# Side-chain replacements in a nanobody against a TolC family protein

The target was a TolC family protein from Christiangramia, possibly a single domain of it.

Target sequence: MKLKLILLSIFLCFCTDLSSQKKLNRPSGIVGIKSIDSIVAQSFDLYDLLFDYETRIKEGELLCPEDICEVEKIFLNSENIIQEAIAAKVHFKKKNVITRTQATIHLEKAKRAVYYSRTASEKILLAQNVNYE

Starting nanobody (numbered sequentially, like the target): QVQLAESGGGLVQAGGSLRLSCAASGRTDSILFMGWFRQAPGKERDFVAGIFWLSGSTYYADSVKGRFTITRDNYKNTLYLQMDSLKPEDTAVYYCKGSYRDEARGRFTPVWGQGTLVTVSS

Predicted structure:
């Protein structure tokens, strides 16, 4: 496996997306519903890790096989969290309107973070698959 | 381990269509990515189209967007490439590639098929 070609491929992929973008922020506080707060925490933990990888690649770093393995895990975990987030309404649909509104807001922020993470991890892995032999 | 077998190549006139298939056999319990690549004589191997197996997200080289369609059959672990509006510059050996869980390495590793020749006559 040739590790050192990944950077050039990844850089080419990121050149088409080199627009300035603002880092997504975690919601302040928690909702108080364990399942919702877990989805939010996991979503942003993956997002923050991926954002760090994107920054390192933008600065010219070559990702080693261990890093690619971590990006693979981010992709897989993003898929799992997306499915949990899609199904999450059941956890708060019988709560009062204030709680439901809070949960909806936090969940939508989590969905933005995890959908971004899935797409960004796919682009990194695509570059790996395009140039890696 | 995993083995990939391409089929569906052949000779076709410009403007015609072909459908390539890539059947996976062996241990196929965890697929990350499958894709099509092509290599024309004297040229480097180029990406054509790919799909991430869990998400279903598809990606295409600019040169084939709108003309080629990648699809999958999860139950048969089979990848398809529908190639329409074929041009002489599409002439190449087409290779199927898959990324599969390698238990010994604890990561996904590539597997390549043997290739199938597509010739587009003018």
């Amino acid at each position: 496996m040739k590790l050192k070609l990944i950077l050039l491929s990844i850089f080419l992929c990121f050149c088409t997306d080199l627009s300035s973008q603002k880092k997504l922020n975690r919601p302040s506080g928690i909702v108080g519903i364990k399942s919702i707060d877990s989805i939010v925490a996991q979503s942003f933990d993956l997002y923050d890790l991926l954002f760090d990888y994107e920054t390192r690649i933008k600065e010219g770093e070559l990702l080693c096989p261990e890093d690619i393995c971590e990006v693979e895990k981010i992709f897989l975990n993003s898929e799992n969290i997306i499915q949990e987030a899609i199904a999450a309404k059941v956890h708060f649909k019988k709560k009062n309107v204030i709680t439901r509104t809070q949960a909806t807001i936090h969940l939508e922020k989590a969905k933005r973070a995890v959908y971004y993470s899935r797409t960004a991890s796919e682009k990194i892995l695509l570059a790996q698959n395009v140039n890696y032999e | 381990q995993v083995q990939l077998a391409e089929s569906g190549g052949g000779l076709v006139q410009a403007g015609g269509s072909l459908r390539l298939s890539c059947a996976a056999s062996g241990r196929t319990d965890s697929i990350l990515f499958m894709g099509w690549f092509r290599q024309a004589p004297g040229k480097e191997r180029d990406f054509v189209a790919g799909i991430f197996w869990l998400s279903g997200s598809t990606y295409y080289a600019d040169s084939v967007k709108g003309r080629f369609t990648i699809t999958r059959d999860n139950y048969k672990n089979t990848l398809y490439l529908q190639m329409d509006s074929l041009k002489p510059e599409d002439t190449a050996v087409y290779y199927c590639k898959g990324s599969y869980r390698d238990e010994a390495r604890g990561r996904f590793t590539p597997v390549w098929g043997q290739g199938t020749l597509v010739t587009v006559s003018s």

All structures and effects described here came from comparing computer predictions, and none was measured.

## L54V, S57L, F108N and T109D

In the binder's CDR2, L54 lay against target E79 and S57 hydrogen-bonded to target E122. In CDR3, F108 rested on target E72 and L76, while T109 had no lasting contact. With all four replaced, the mutant underperformed the starting design in silico and could not be placed reliably. Losing a hydroxyl and an aromatic ring may have mattered, but the effects could not be separated.

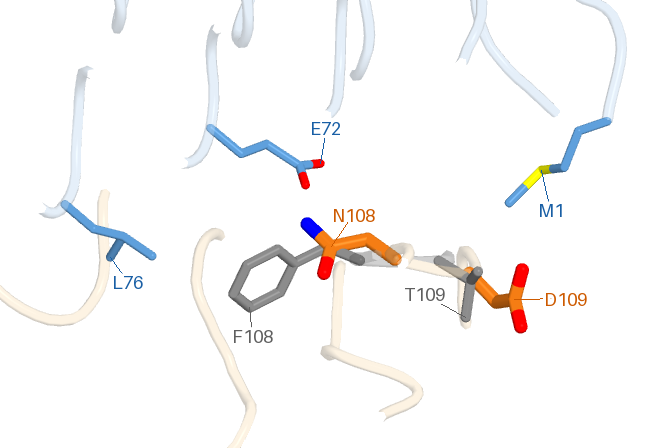
F108N and T109D overlaid on the earlier pose near target M1, E72 and L76, with old side chains gray, new ones orange and target residues blue. Here and below, any dashes link polar atoms that lie close in one sampled model; the text follows the consensus of the predictions, so the two can differ.

## F108L

Binder F108, which covered the helical target residues E72 and L76, became leucine. Predicted affinity was much lower, and no dependable binding mode emerged. Leucine is hydrophobic but smaller, so in this background the ring's broad face was probably needed.

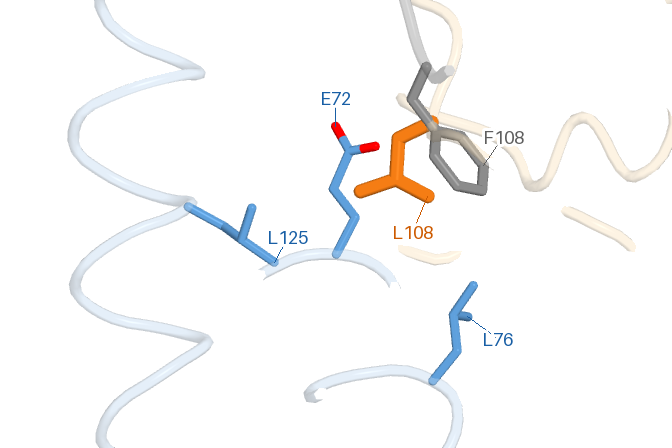
F108L beside target E72, L76 and L125.

## L32K and L54G

These replacements removed two binder leucines: L32 in CDR1, which touched target E72 and F75, and L54, which touched target E79. The modelled interface deteriorated sharply, leaving the nanobody's position uncertain. Lost nonpolar surface was a possible cause, at either site or both.

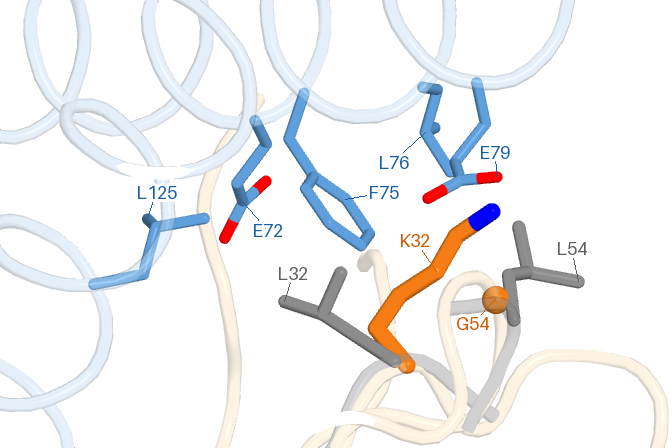
L32K and L54G overlaid on the earlier pose near target E72, F75, L76, E79 and L125.

## F108L and T109Y

The binder's ring on target E72 and L76 again became leucine, while its neighbor T109, without a steady partner, became tyrosine. The predicted effect was strongly negative, with no settled pose. An aromatic residue one position along apparently could not substitute for F108.

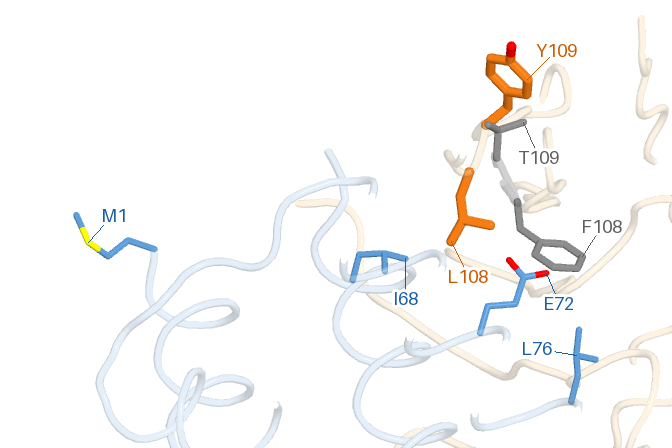
F108L and T109Y near target M1, I68, E72 and L76.

## R107K

R107, in the binder's CDR3, only grazed target E72. The lysine mutant outperformed the starting design in silico and became the incumbent. K107 lay against target C69, suggesting that the slimmer side chain found a useful resting place while keeping the positive charge.

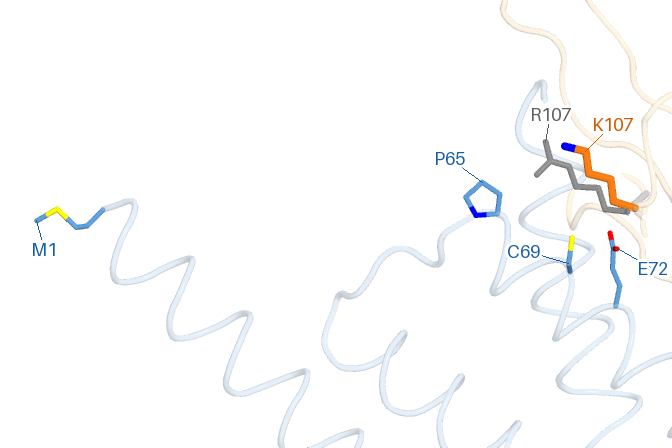
R107K with target M1, P65, C69 and E72.

## L54M, S55T, S57D and F108L

In the incumbent, binder L54 brushed target L76 and E79, and F108 covered target E72 and L76. Binder S55 touched target F75 and R118 and, like S57, hydrogen-bonded to target E122. Replacing all four gave a much lower predicted affinity.

The pose shifted. M54 leaned more fully on L76 and E79, and T55 kept its hydrogen bond but lost R118. L108 retained only E72, while binder Y59 left target K123 and binder K107 left target C69. D57 brought a negative charge close to E122, a likely repulsion, although F108L had already been harmful alone.

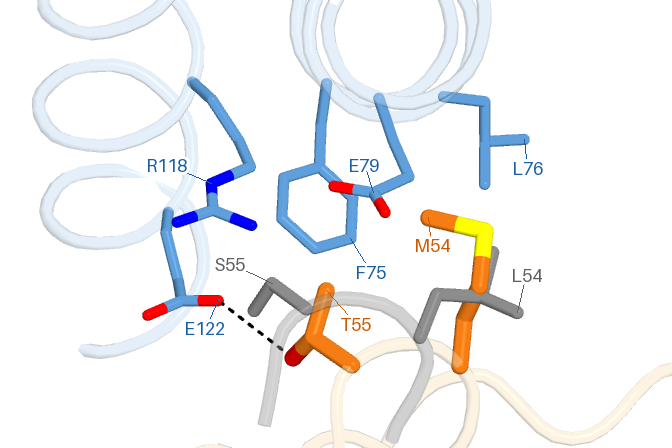
S55T and L54M with target F75, L76, E79, R118 and E122.

## L54G and F108L

Binder L54, lightly touching target L76 and E79, lost its side chain, and F108, on target E72 and L76, became leucine. This mutant fell far below the incumbent in silico and had no trustworthy pose. F108L might have sufficed to cause this, so the glycine's role remained unclear.

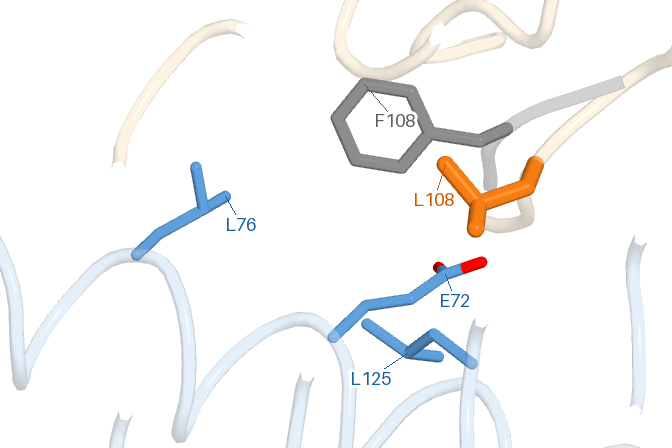
F108L overlaid on the earlier pose near target E72, L76 and L125.

## F108L alongside K107

The binder's ring over target E72 and L76 was replaced alone, now with lysine beside it. Again the predicted effect was strongly negative, and the placement was unreliable. K107 evidently did not make up for the smaller side chain.

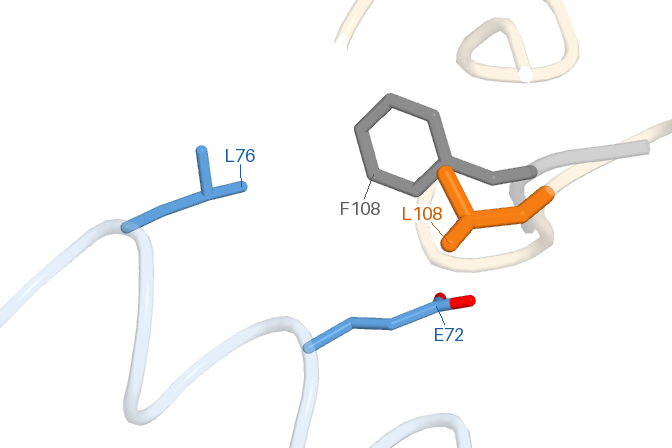
F108L overlaid on the earlier pose beside target E72 and L76.

## L32K

Binder L32, nestled against target E72 and F75, became lysine. The modelled interface deteriorated greatly and lost its defined geometry. Despite the nearby glutamate, a charged group seemed a poor exchange for leucine with the surrounding loops unchanged.

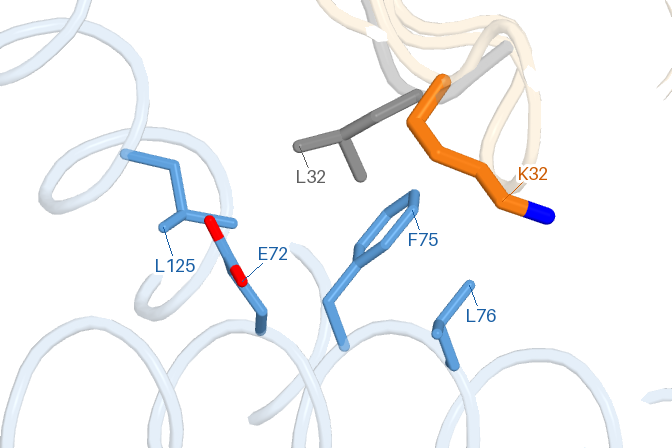
L32K overlaid on the earlier pose near target E72, F75, L76 and L125.

## F52P and S57I

F52, in the binder's CDR2, spanned target F75, E122, L125 and L126, while binder S57 hydrogen-bonded to E122. With proline and isoleucine in their places, predicted affinity was far lower and no convincing complex formed. The mutant lacked both the ring and the hydroxyl, and proline may also have distorted the loop.

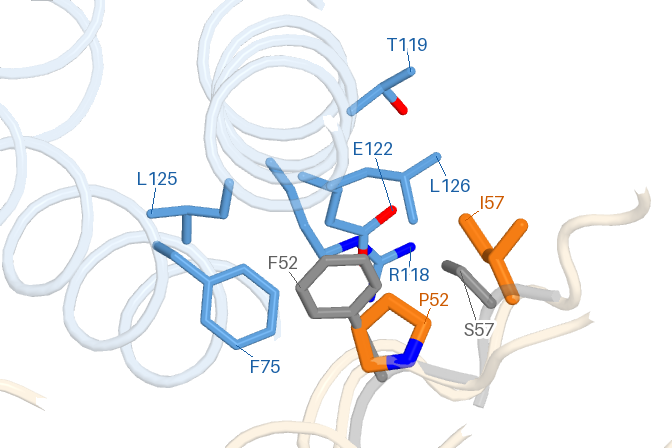
F52P and S57I overlaid on the earlier pose near target F75, R118, T119, E122, L125 and L126.

## F52K and P110Y

Lysine replaced binder F52 on the same largely nonpolar patch, and tyrosine replaced CDR3 residue P110, which had no regular contact. The mutant underperformed heavily in silico, without a credible pose. Proximity to target E122 probably could not repay the loss of the ring among F75, L125 and L126, though P110Y may have contributed.

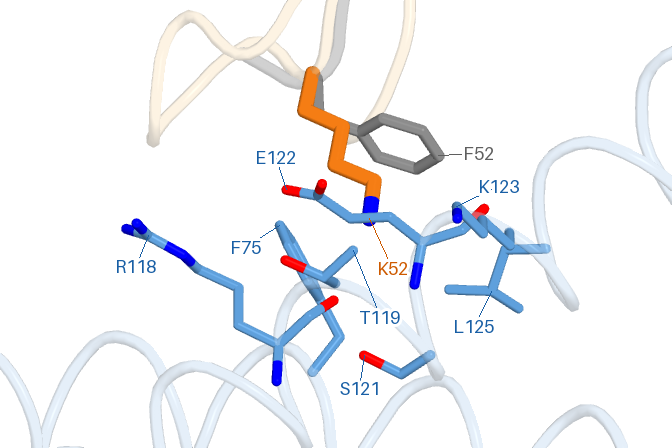
F52K overlaid on the earlier pose near target F75, R118, T119, S121, E122, K123 and L125.

## L32K, R101A, K107R and F108L

Before these replacements, binder L32 touched target E72 and F75, K107 touched target C69, and F108 touched target E72 and L76. R101, in CDR3, had no consistent partner. The modelled interface improved, and the mutant became the incumbent.

K32 lay along target F75 and L76 and formed a salt bridge with E79. The restored R107 rested on C69 and E72, forming a salt bridge with the latter. L108 touched E72 and F75 and made a backbone hydrogen bond to E72, while A101 skimmed L76. Elsewhere, binder F52 lost target L125 and binder S55 lost target F75.

L32K and F108L had each been very damaging alone, so their effects depended on context. Together, the replacements may have let CDR1 and CDR3 settle differently and pair positive charges with the helix's glutamates. No single one could be credited.

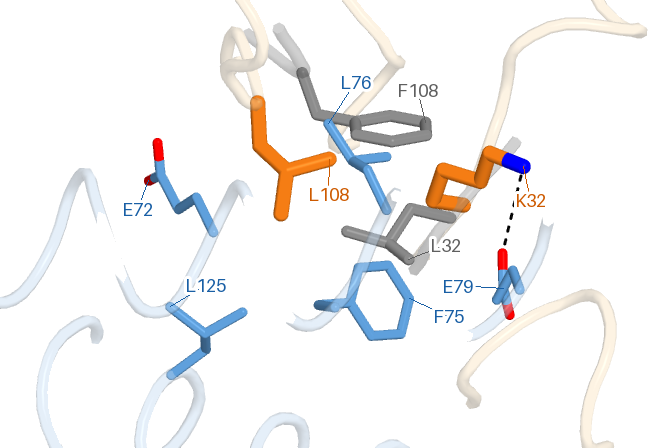
F108L and L32K near target E72, F75, L76, E79 and L125, with the old binder overlaid on the new pose.

## F52R and P110F

Binder F52 now rested on target F75 and E122, and P110 just reached target E133. Exchanging them for arginine and phenylalanine had a large negative predicted effect and left the pose unresolved. Every mutant lacking F52 had fared similarly, suggesting that the ring mattered, although each carried a second replacement.

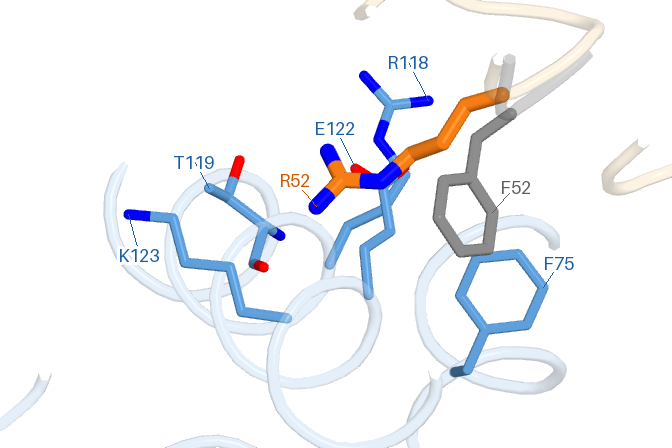
F52R overlaid on the earlier pose near target F75, R118, T119, E122 and K123.

## W53L and L54G

In the binder's CDR2, W53 had no stable contact and L54 leaned on target E79. Predicted affinity was higher with leucine and glycine there, and this mutant became the incumbent. L53 still lacked a steady partner, and G54 only brushed target E79 and R118, so the contacts did not explain the gain. A less bulky, more flexible loop may have suited this background, whereas earlier mutants containing G54 had fared poorly.

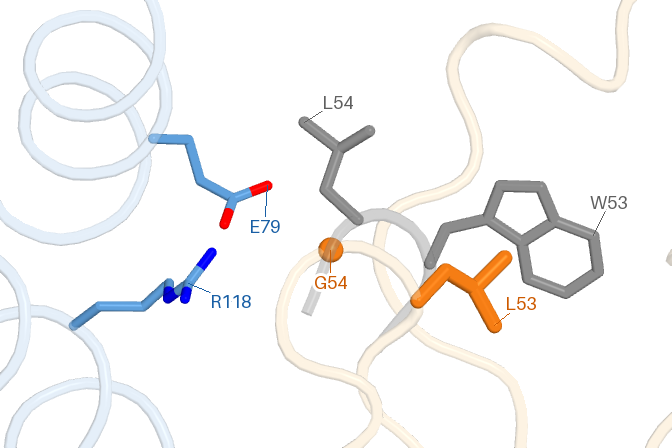
L54G and W53L with target E79 and R118.

## S99L

S99, in the binder's CDR3, had hydrogen-bonded to target N129 at the start but no longer held a steady contact. The leucine mutant performed about the same in silico and was not kept. L99 found no partner either, which probably explained the tolerance, although binder L108 gained contact with target L76.

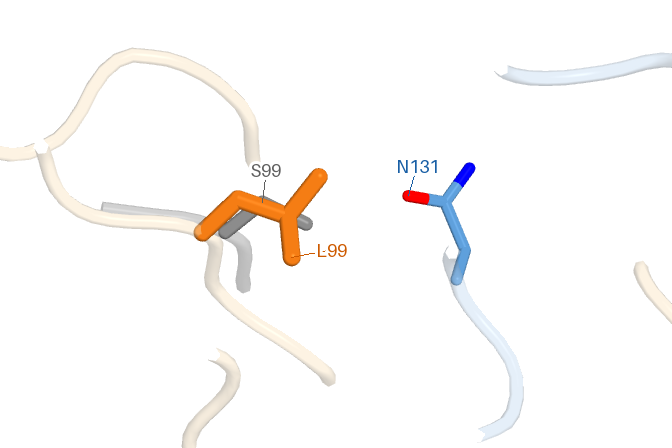
S99L near target N131.

## G54L and L108F

Two original binder residues were restored. G54 had faintly touched target E79 and R118, while L108 had met target E72 and F75, with a backbone hydrogen bond to E72. The modelled interface deteriorated severely, and the nanobody could no longer be positioned with confidence. One or both larger side chains presumably no longer fitted the altered interface.

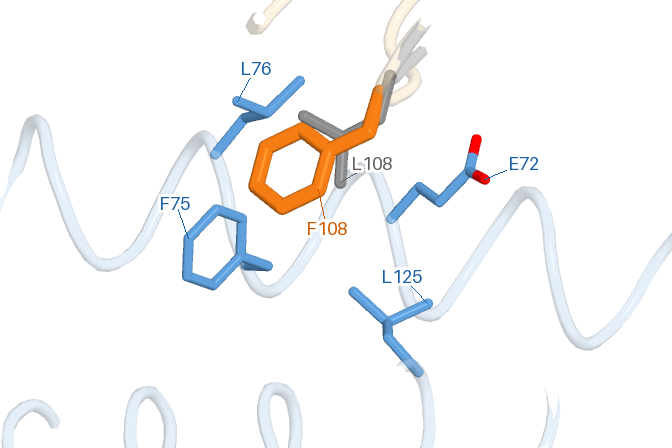
L108F overlaid on the earlier pose near target E72, F75, L76 and L125.

## K97R

K97, in the binder's CDR3, hydrogen-bonded to N129 in a target loop. With arginine, predicted affinity was essentially unchanged, and the incumbent stayed. R97 made only glancing contact with N129, while binder L108 gained target L76 and lost its backbone hydrogen bond to E72. These changes may have been minor or have offset one another.

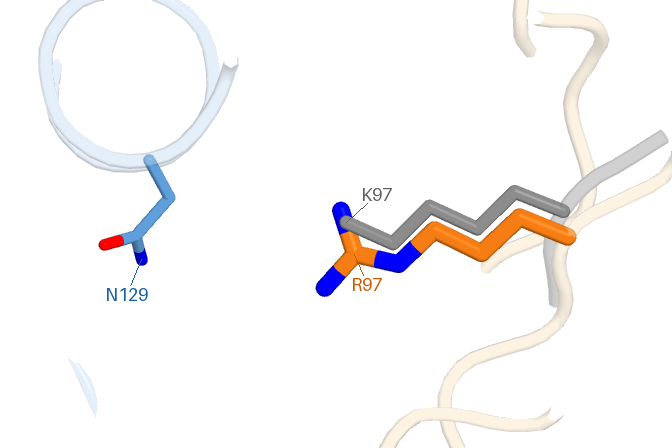
K97R beside target N129.

## The final design and the target's preferences

The best design carried L32K, W53L, L54G, R101A and F108L, with position 107 back to arginine. It far outperformed the start in silico, and its interface was predicted with confidence.

Final sequence: QVQLAESGGGLVQAGGSLRLSCAASGRTDSIKFMGWFRQAPGKERDFVAGIFLGSGSTYYADSVKGRFTITRDNYKNTLYLQMDSLKPEDTAVYYCKGSYADEARGRLTPVWGQGTLVTVSS

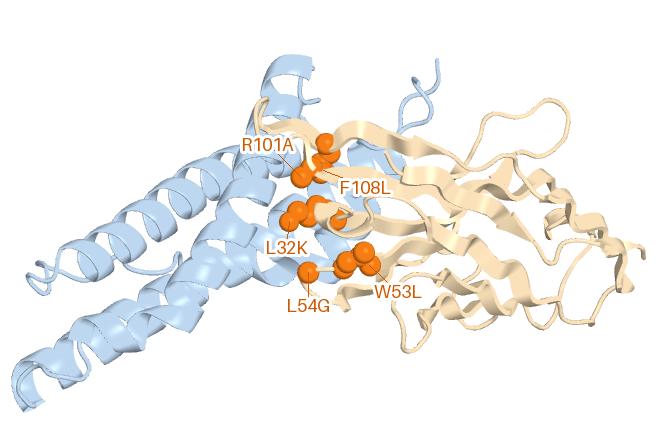
The final complex, with the target pale blue, the binder pale orange and side chains that differ from the start as orange spheres.

Along the target helix bearing E72 and E79, the predictions favored long, positive side chains that could also cover nonpolar surface. Binder K32 paired with E79 across F75 and L76, R107 paired with E72 beside C69, and the compact L108 met E72 and F75. This arrangement was favored as a set that included A101.

Around target E122, the models favored an aromatic ring at binder 52, reaching to target F75, and hydroxyl donors at binder S55 and Y59. Binder F33, Y59 and framework F47 covered target L126, although none was varied. Position 97 accepted lysine or arginine near target N129, position 99 tolerated leucine, and the smaller L53 and G54 pair suited the final CDR2.

The predictions argued against proline or a charge at binder 52 and an acid beside target E122, though these were tested only in combinations. They also disfavored introducing K32 or L108 alone, or restoring L54 and F108 together once the surrounding residues had changed.